The target is a YlxR domain-containing protein from Chloroflexota: MKHTRPKHVPERTCIGCREIRPKRELIRIVRTESGGVEIDQTGKRSGRGAYLCKAKTCWEAGLKKEHLDRALRMKIAAEDRRRMAQYGETLPG

Our starting binder is a nanobody, numbered sequentially along its chain: EVQLLESGGGEVQPGGSLRLSCAASGFTFSSYDMSWYRQAPGKQREWVSVILPSGSTFYAESVKGRFTISRDNAKNTLYLQMSSLRAEDTAVYYCAKIVFDYSIVDVSARIYWGQGTLVTVKP

Predicted structure:
């Protein structure tokens, strides 16, 4: 599938809806050195990451173990998963 | 080779219902995320719904409560039950197989598309 955006804009795949979008339209979740997960506000943090649209439904789908834990190569602690889910609930639908 | 064949599209009145089917072959159907997308004339293709191998389902906000995705792994078939249809649901609907590549640092997906089936909701 061809996209209509300029070829020089960095793009990533949303692990929720699987759409390819400009990187700046997505939110990066990154594995931290301490074994937790954080939202990477700048997109510049080193380490494994995964991208999600700024949409609640993408977060509901993408935060599942089948996707996020595999993407980050970790077992995400329940408290971190709850924190990520709470953030996702603040996004537009 | 991956093959996805949609059927069940057609014309329907507002408030009506349709059931779309997607016959899948060429891969282990039960092992993959399966999804519906749609593309209205002049618009970008948009995600509608996904069903995971676990059976978990997720929906775009615009279709929640009106559409139901399901799968029959014994028949290698994906379904979309659409109800309370509106004019804005008019689109070509695509079945999709989703394959994530978890080997790279920032995970990406490859999407295999069907041919599409047209749903027209008359004004």
């Amino acid at each position: 599938m061809k996209h209509t955006r300029p070829k020089h804009v960095p793009e990533r795949t949303c692990i929720g809806c699987r759409e390819i979008r400009p990187k700046r339209e997505l939110i990066r979740i990154v594995r931290t050195e301490s074994g937790g997960v954080e939202i990477d506000q700048t997109g510049k943090r080193s380490g494994r990451g995964a991208y999600l649209c700024k949409a609640k439904t993408c977060w509901e789908a993408g935060l599942k173990k089948e996707h996020l834990d595999r993407a980050l190569r970790m077992k995400i602690a329940a408290e971190d998963r709850r924190r990520m889910a709470q953030y996702g609930e603040t996004l537009p639908g | 080779e991956v093959q996805l064949l949609e059927s069940g599209g057609g014309e329907v009145q507002p408030g009506g219902s349709l059931r779309l089917s997607c016959a899948a072959s060429g891969f282990t159907f039960s092992s993959y995320d399966m999804s519906w997308y749609r593309q209205a004339p002049g618009k970008q293709r948009e995600w509608v719904s996904v069903i995971l191998p676990s059976g978990s389902t997720f929906y775009a906000e615009s279709v929640k409560g009106r559409f139901t995705i399901s799968r029959d792994n014994a028949k290698n078939t994906l379904y979309l039950q659409m109800s309370s249809l509106r004019a804005e649901d008019t689109a070509v609907y695509y079945c999709a197989k989703i394959v994530f590549d978890y080997s790279i640092v920032d995970v990406s997906a490859r999407i295999y598309w069907g041919q599409g089936t047209l749903v027209t909701v008359k004004p």

Every structure and binding outcome we discuss is a computational prediction, not a measurement.

## Step 1: CDR2 and CDR3

With F58W/I98F/I104E/V105E, the binder likely ranks below the starting design, our first reference. In the reference, F58 in CDR2 rests against the target's A61 and K64. In CDR3, I98 touches target R18, while I104 and V105 hydrogen-bond through their backbones to target R48 and G49. The variant cannot be placed confidently, so we cannot tell whether the larger rings or the new charges are responsible.

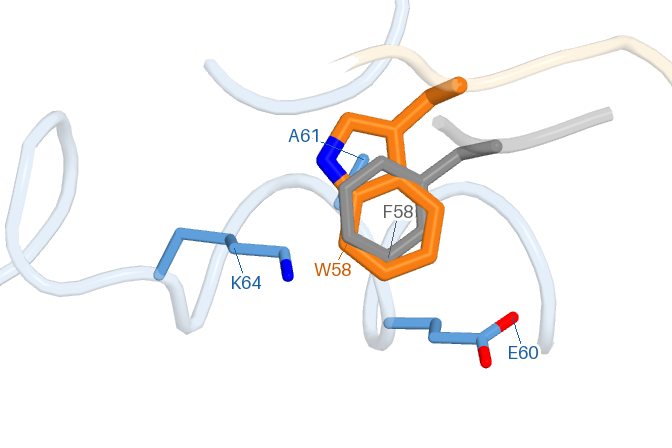
F58W beside target E60, A61 and K64, with the old side chain gray, the new one orange and target residues blue. The close-ups each come from a single predicted structure, whose polar contacts are dashed; the description keeps to bonds found in a majority of the models.

## Step 2: Y59 and three CDR3 positions

Y59K/F100Y/D106E/A109G in the binder is predicted to weaken binding. Y59 in CDR2 only grazes the target, but F100 lies against target I15, R18 and H67, and A109 against target T13. The binder's D106 forms salt bridges with target R12 and R28 and hydrogen bonds with G49 and Y51. A longer acid might fit that network poorly, though without a reliable structure this is a guess.

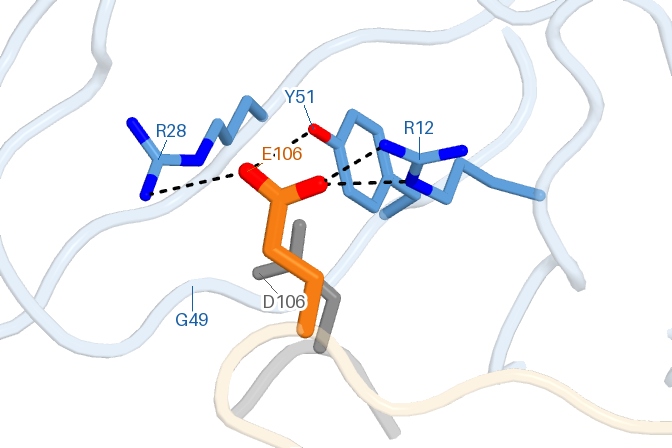
D106E with target R12, R28, G49 and Y51.

## Step 3: Redistributing bulk

The modelled outcome of V50W/S56E/F58V/I111Y is a less stable complex. The binder's V50 and I111 both touch target R18, where large rings could cause crowding. Valine also removes the ring at binder position 58, while S56 has no steady contact to lose. No dependable arrangement emerges to separate these effects.

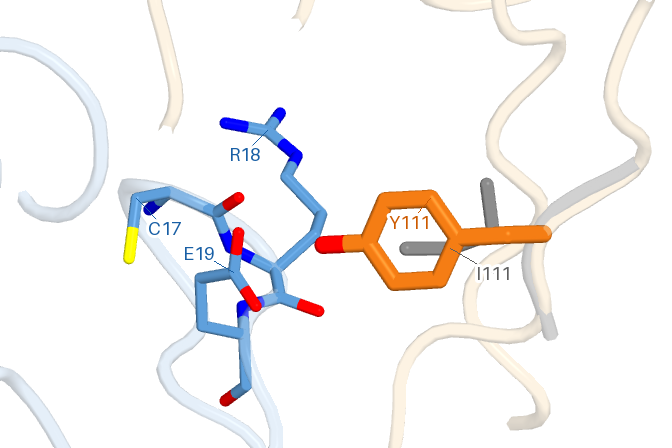
I111Y laid onto the reference pose, near target C17, R18 and E19.

## Step 4: The start of CDR3

Per the model, binding moves downward after I98V/F100W/Y102L/S103D. The binder's I98 and F100 both meet target R18, Y102 lies against target R70 and A71, and S103 just brushes the surface. Leucine may cover less of the target helix than tyrosine does, but the variant's placement is uncertain and no single replacement can take the blame.

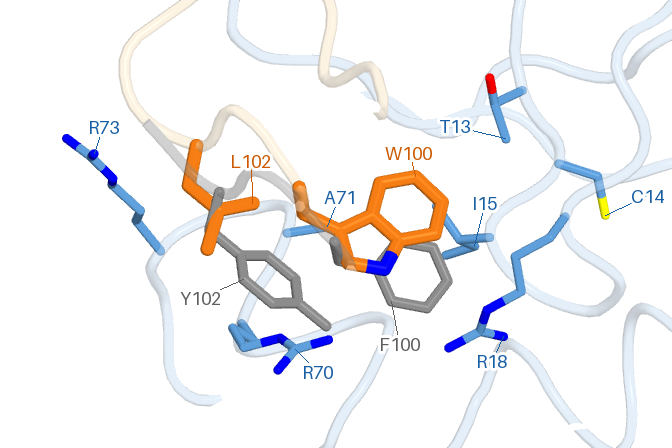
Y102L and F100W with target T13, C14, I15, R18, R70, A71 and R73.

## Step 5: Position 109

What happens with A109V is that predicted binding stays about where it was. Valine keeps this CDR3 position against target T13 and adds a backbone hydrogen bond to it. Elsewhere, contacts with target R70 appear, while hydrogen bonds to target C17 and E66 disappear. The gains and losses may cancel, and we keep the starting design.

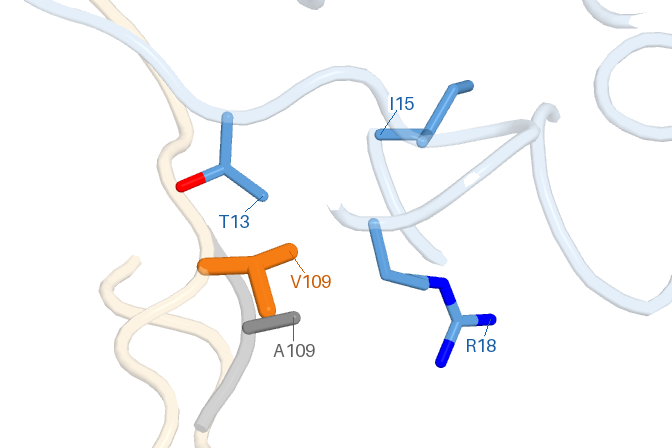
A109V with target T13, I15 and R18.

## Step 6: Positions 100 and 105

In silico, F100W/V105Q should raise affinity. Tryptophan keeps phenylalanine's contacts with target I15, R18 and H67, and its larger ring also reaches T13. Glutamine preserves the backbone bond to target G49 and touches G47. Broader packing plausibly helps, although binder D106 loses its hydrogen bond to target Y51. We carry both replacements into a new reference.

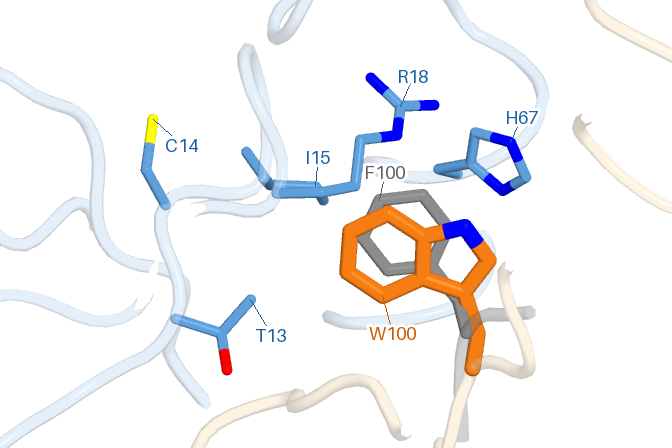
F100W with target T13, C14, I15, R18 and H67.

## Step 7: Positions 52 and 105

With L52Y/Q105V, the binder likely ranks far below the reference. L52 in CDR2 sits against target E66 and H67, where tyrosine may be too bulky. The other replacement removes the glutamine touching target G47. The model finds no convincing way to dock this variant, so crowding remains a hypothesis.

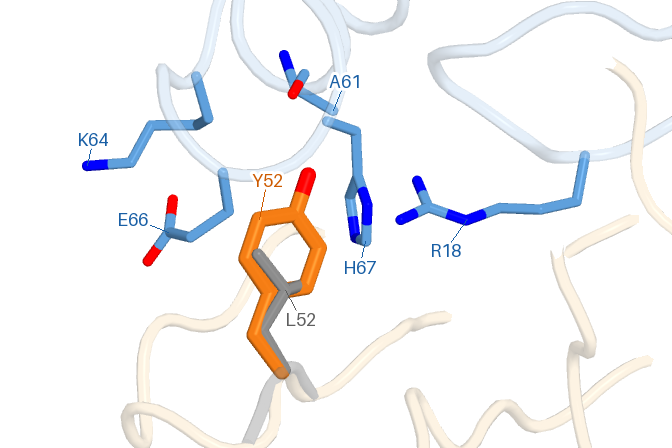
L52Y laid onto the reference pose, near target R18, A61, K64, E66 and H67.

## Step 8: The middle of CDR3

S103D/I104V/S108T/A109V is expected to strengthen binding. Two serines that hardly reached the target give way to residues with partners: D103 forms a salt bridge with target R73, and T108 hydrogen-bonds to target T13. V104 retains the backbone bond to target R48, and V109 nestles against target T13 and R18. The new polar contacts are a plausible explanation, though neither is tested alone. All four replacements enter the reference.

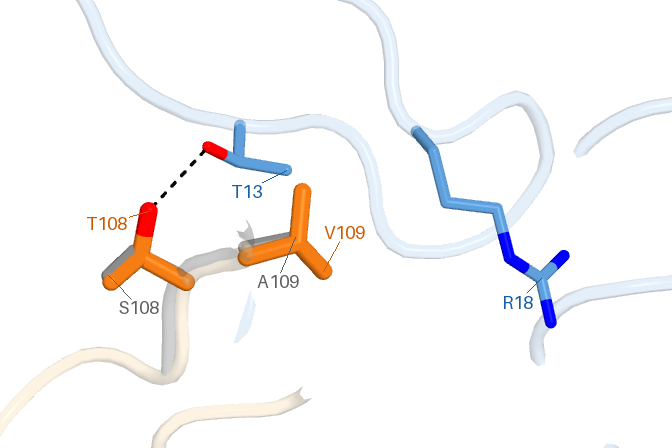
A109V and S108T with target T13 and R18.

## Step 9: Position 105

With Q105V alone, computed binding essentially stays put. Valine loses the contact with target G47 but keeps the backbone bond to G49, which needs no glutamine side chain. Although the surrounding sequence has changed, this suggests that F100W drove the gain in step 6 and L52Y the loss in step 7. The reference keeps Q105.

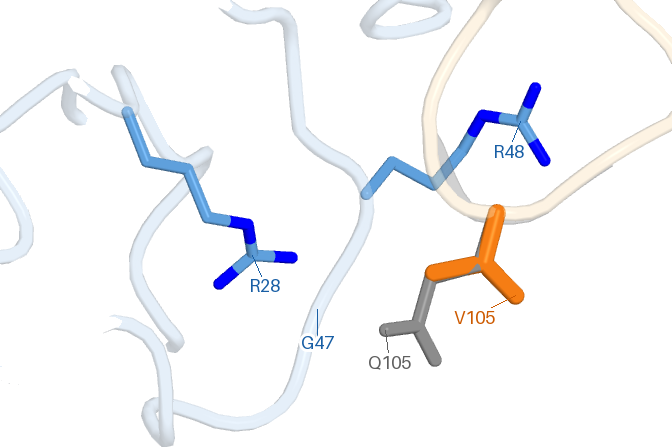
Q105V with target R28, G47 and R48.

## Step 10: Position 54

Per the model, binding moves sharply upward after S54H. Serine in this CDR2 position hydrogen-bonds to target E66, yet histidine has no lasting partner. Instead, the binder shifts: its D33 and L52 settle against target R18, and its F58 reaches target G16, while hydrogen bonds to target C17, E19 and H67 are lost. The new seating may be more favorable, but the contacts do not clearly explain so large a gain. H54 joins the reference.

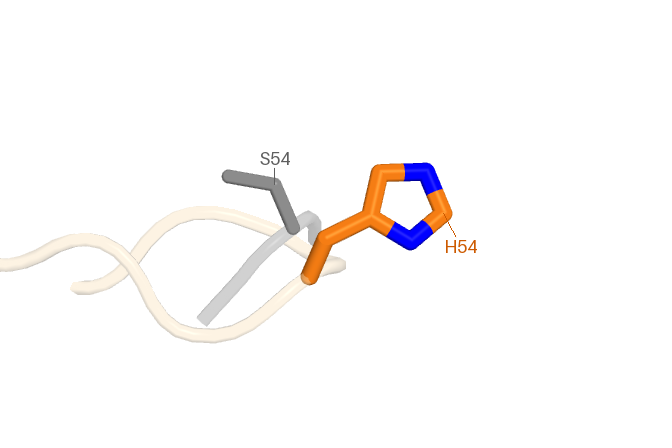
S54H, with the old binder laid onto the new pose and no target residue close enough to draw.

## Step 11: Prolines in CDR3

What happens with Q105P/V109P is that predicted binding falls steeply. The binder's Q105 and V109 make backbone hydrogen bonds to target G49 and T13, respectively. Proline lacks an amide hydrogen and restricts the backbone, so it could disrupt those bonds or reshape the loop. We have no trustworthy structure to check this against.

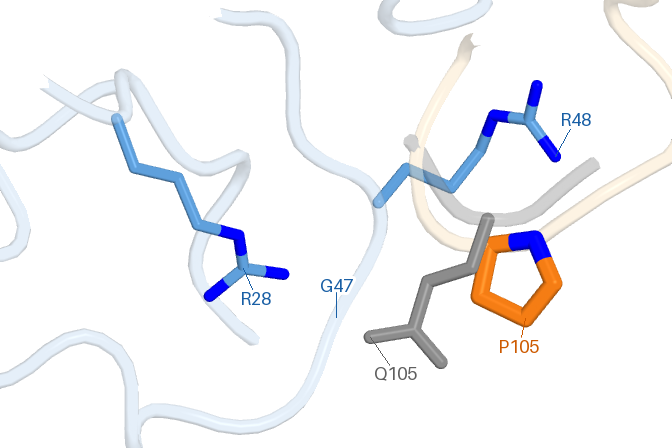
Q105P with target R28, G47 and R48.

## Step 12: Glutamine at 100

In silico, W100Q should lower affinity greatly. Tryptophan spans target T13, I15, R18 and H67, whereas glutamine touches only R18. Further along CDR3, V107 loses its backbone bond to target G49 and its contact with A50. We can infer that the ring both covers this patch and helps position the loop.

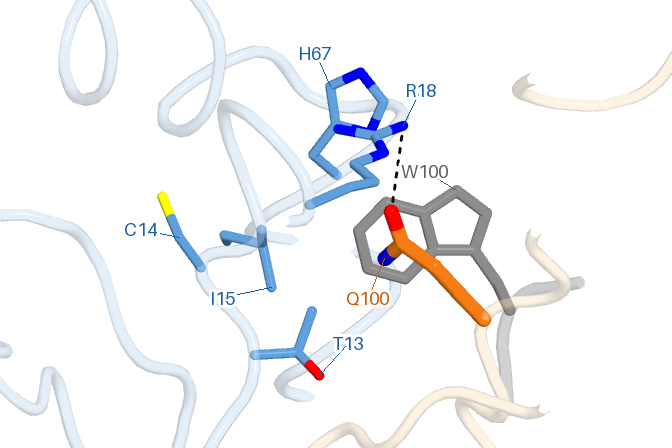
W100Q with target T13, C14, I15, R18 and H67.

## Step 13: Positions 33 and 102

With D33Y/Y102T, the binder likely ranks far below the reference. D33 in CDR1 forms a salt bridge with target R18, which neutral tyrosine cannot reproduce. The binder's Y102 hydrogen-bonds to target H67 and rests on R70 and A71, probably beyond threonine's reach. Either loss could matter, and the model cannot settle on a bound arrangement.

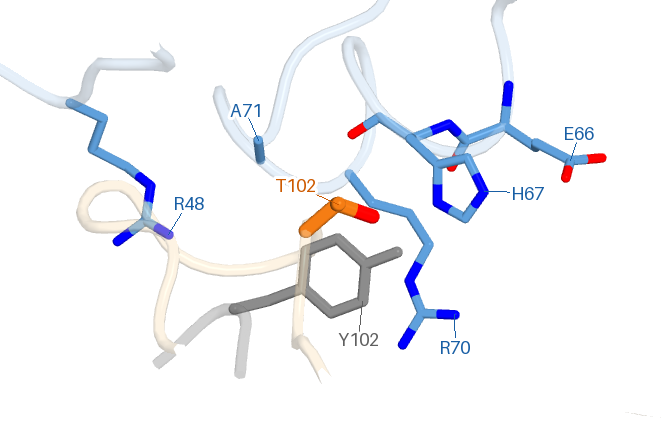
Y102T laid onto the reference pose, near target R48, E66, H67, R70 and A71.

## Step 14: Valine at 100

W100V in the binder is predicted to weaken binding. Like glutamine, valine retains only target R18, and binder V107 again loses its hold on target G49 and A50. The penalty is smaller than with glutamine, perhaps because valine is nonpolar, but hydrophobicity without a broad ring appears insufficient.

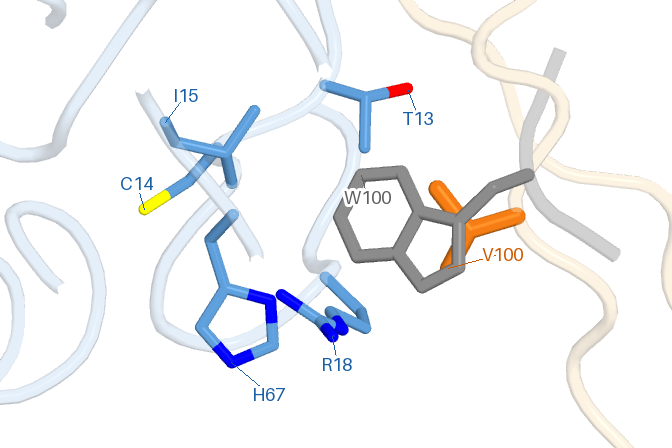
W100V with target T13, C14, I15, R18 and H67.

## Step 15: Threonine at 33

The modelled outcome of D33T is a much less stable complex. Threonine is close to aspartate in size but has no charge to pair with target R18, and the binder no longer docks with confidence. Because this replacement comes alone, it is our best evidence that the salt bridge matters.

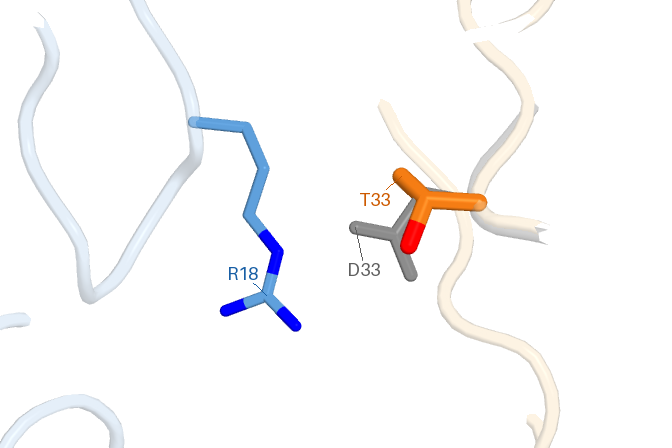
D33T laid onto the reference pose, beside target R18.

## Step 16: Moving the acids

Per the model, binding moves far downward after D33W/W100D/D103E/V104E. Target R18 loses both its acidic partner at binder position 33 and the ring at 100. The acid paired with target R73 grows longer, and binder position 104, whose backbone bonds to target R48, gains a charge. The new geometry is uncertain, but the result fits the single replacements at 33 and 100.

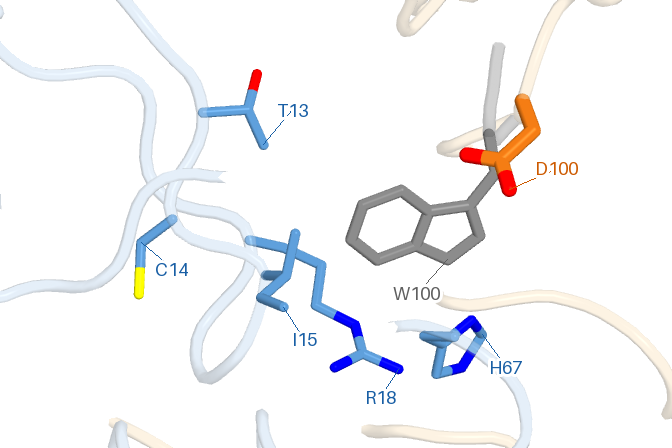
W100D laid onto the reference pose, near target T13, C14, I15, R18 and H67.

## Step 17: Exchanging rings and charges

What happens with V50W/F58D/Y102E/D106Y is that expected binding drops a long way. Acids replace the rings lying on target G16, C17 and A61 and on target R70 and A71. Tyrosine removes the charge that pairs with target R12 and R28, and tryptophan adds bulk where binder V50 skims target C17. Without a credible complex, we cannot apportion the loss.

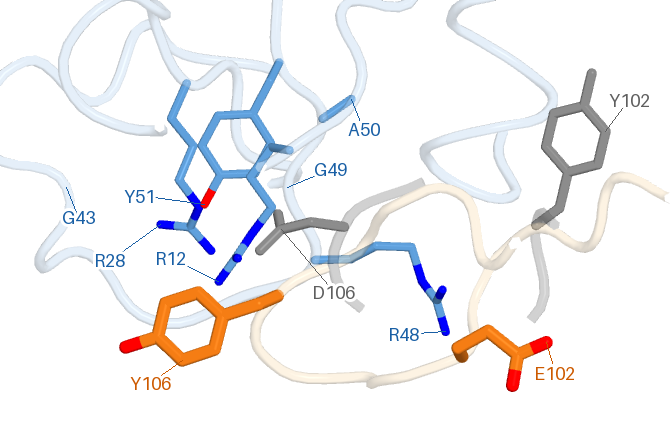
D106Y and Y102E with target R12, R28, G43, R48, G49, A50 and Y51.

## What this target wants

The best design overall comes from step 10. It carries S54H/F100W/S103D/I104V/V105Q/S108T/A109V, has a confidently modelled interface, and is predicted to bind far better than the start.

Here is its sequence: EVQLLESGGGEVQPGGSLRLSCAASGFTFSSYDMSWYRQAPGKQREWVSVILPHGSTFYAESVKGRFTISRDNAKNTLYLQMSSLRAEDTAVYYCAKIVWDYDVQDVTVRIYWGQGTLVTVKP

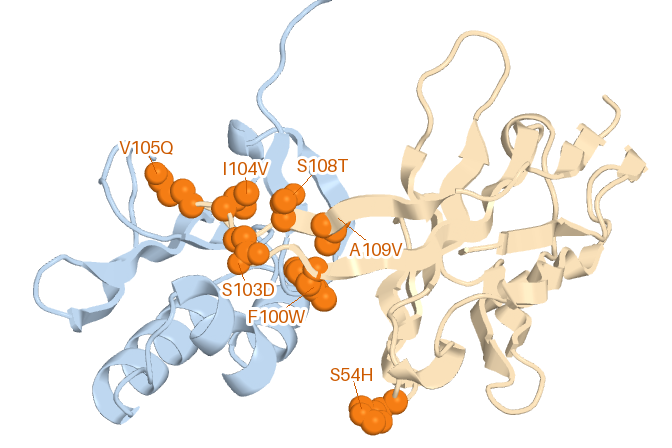
The whole final complex, with the target pale blue, the binder pale orange and side chains that differ from the start as orange spheres.

The predictions favor a binder that meets the target's arginines with acids. The clearest case is binder D33 against target R18. Binder D106 against target R12 and R28, and D103 against target R73, fit the same picture, although they change only alongside other positions.

They also favor broad rings, above all tryptophan at binder position 100, with Y102 and F58 retained against the target's helices. The binder's 104, 105, 107 and 109 grip through their backbones, and 105 accepts either glutamine or valine. Its T108 and V109 offer compact partners for target T13. Histidine at binder position 54 is strongly favored over serine, for reasons that remain unclear.

On these predictions, we should avoid removing the binder's charge at 33 or shrinking its ring at 100. With less certainty, we should also avoid tyrosine at 52, losing the ring at 102, and prolines where the CDR3 backbone bonds to the target.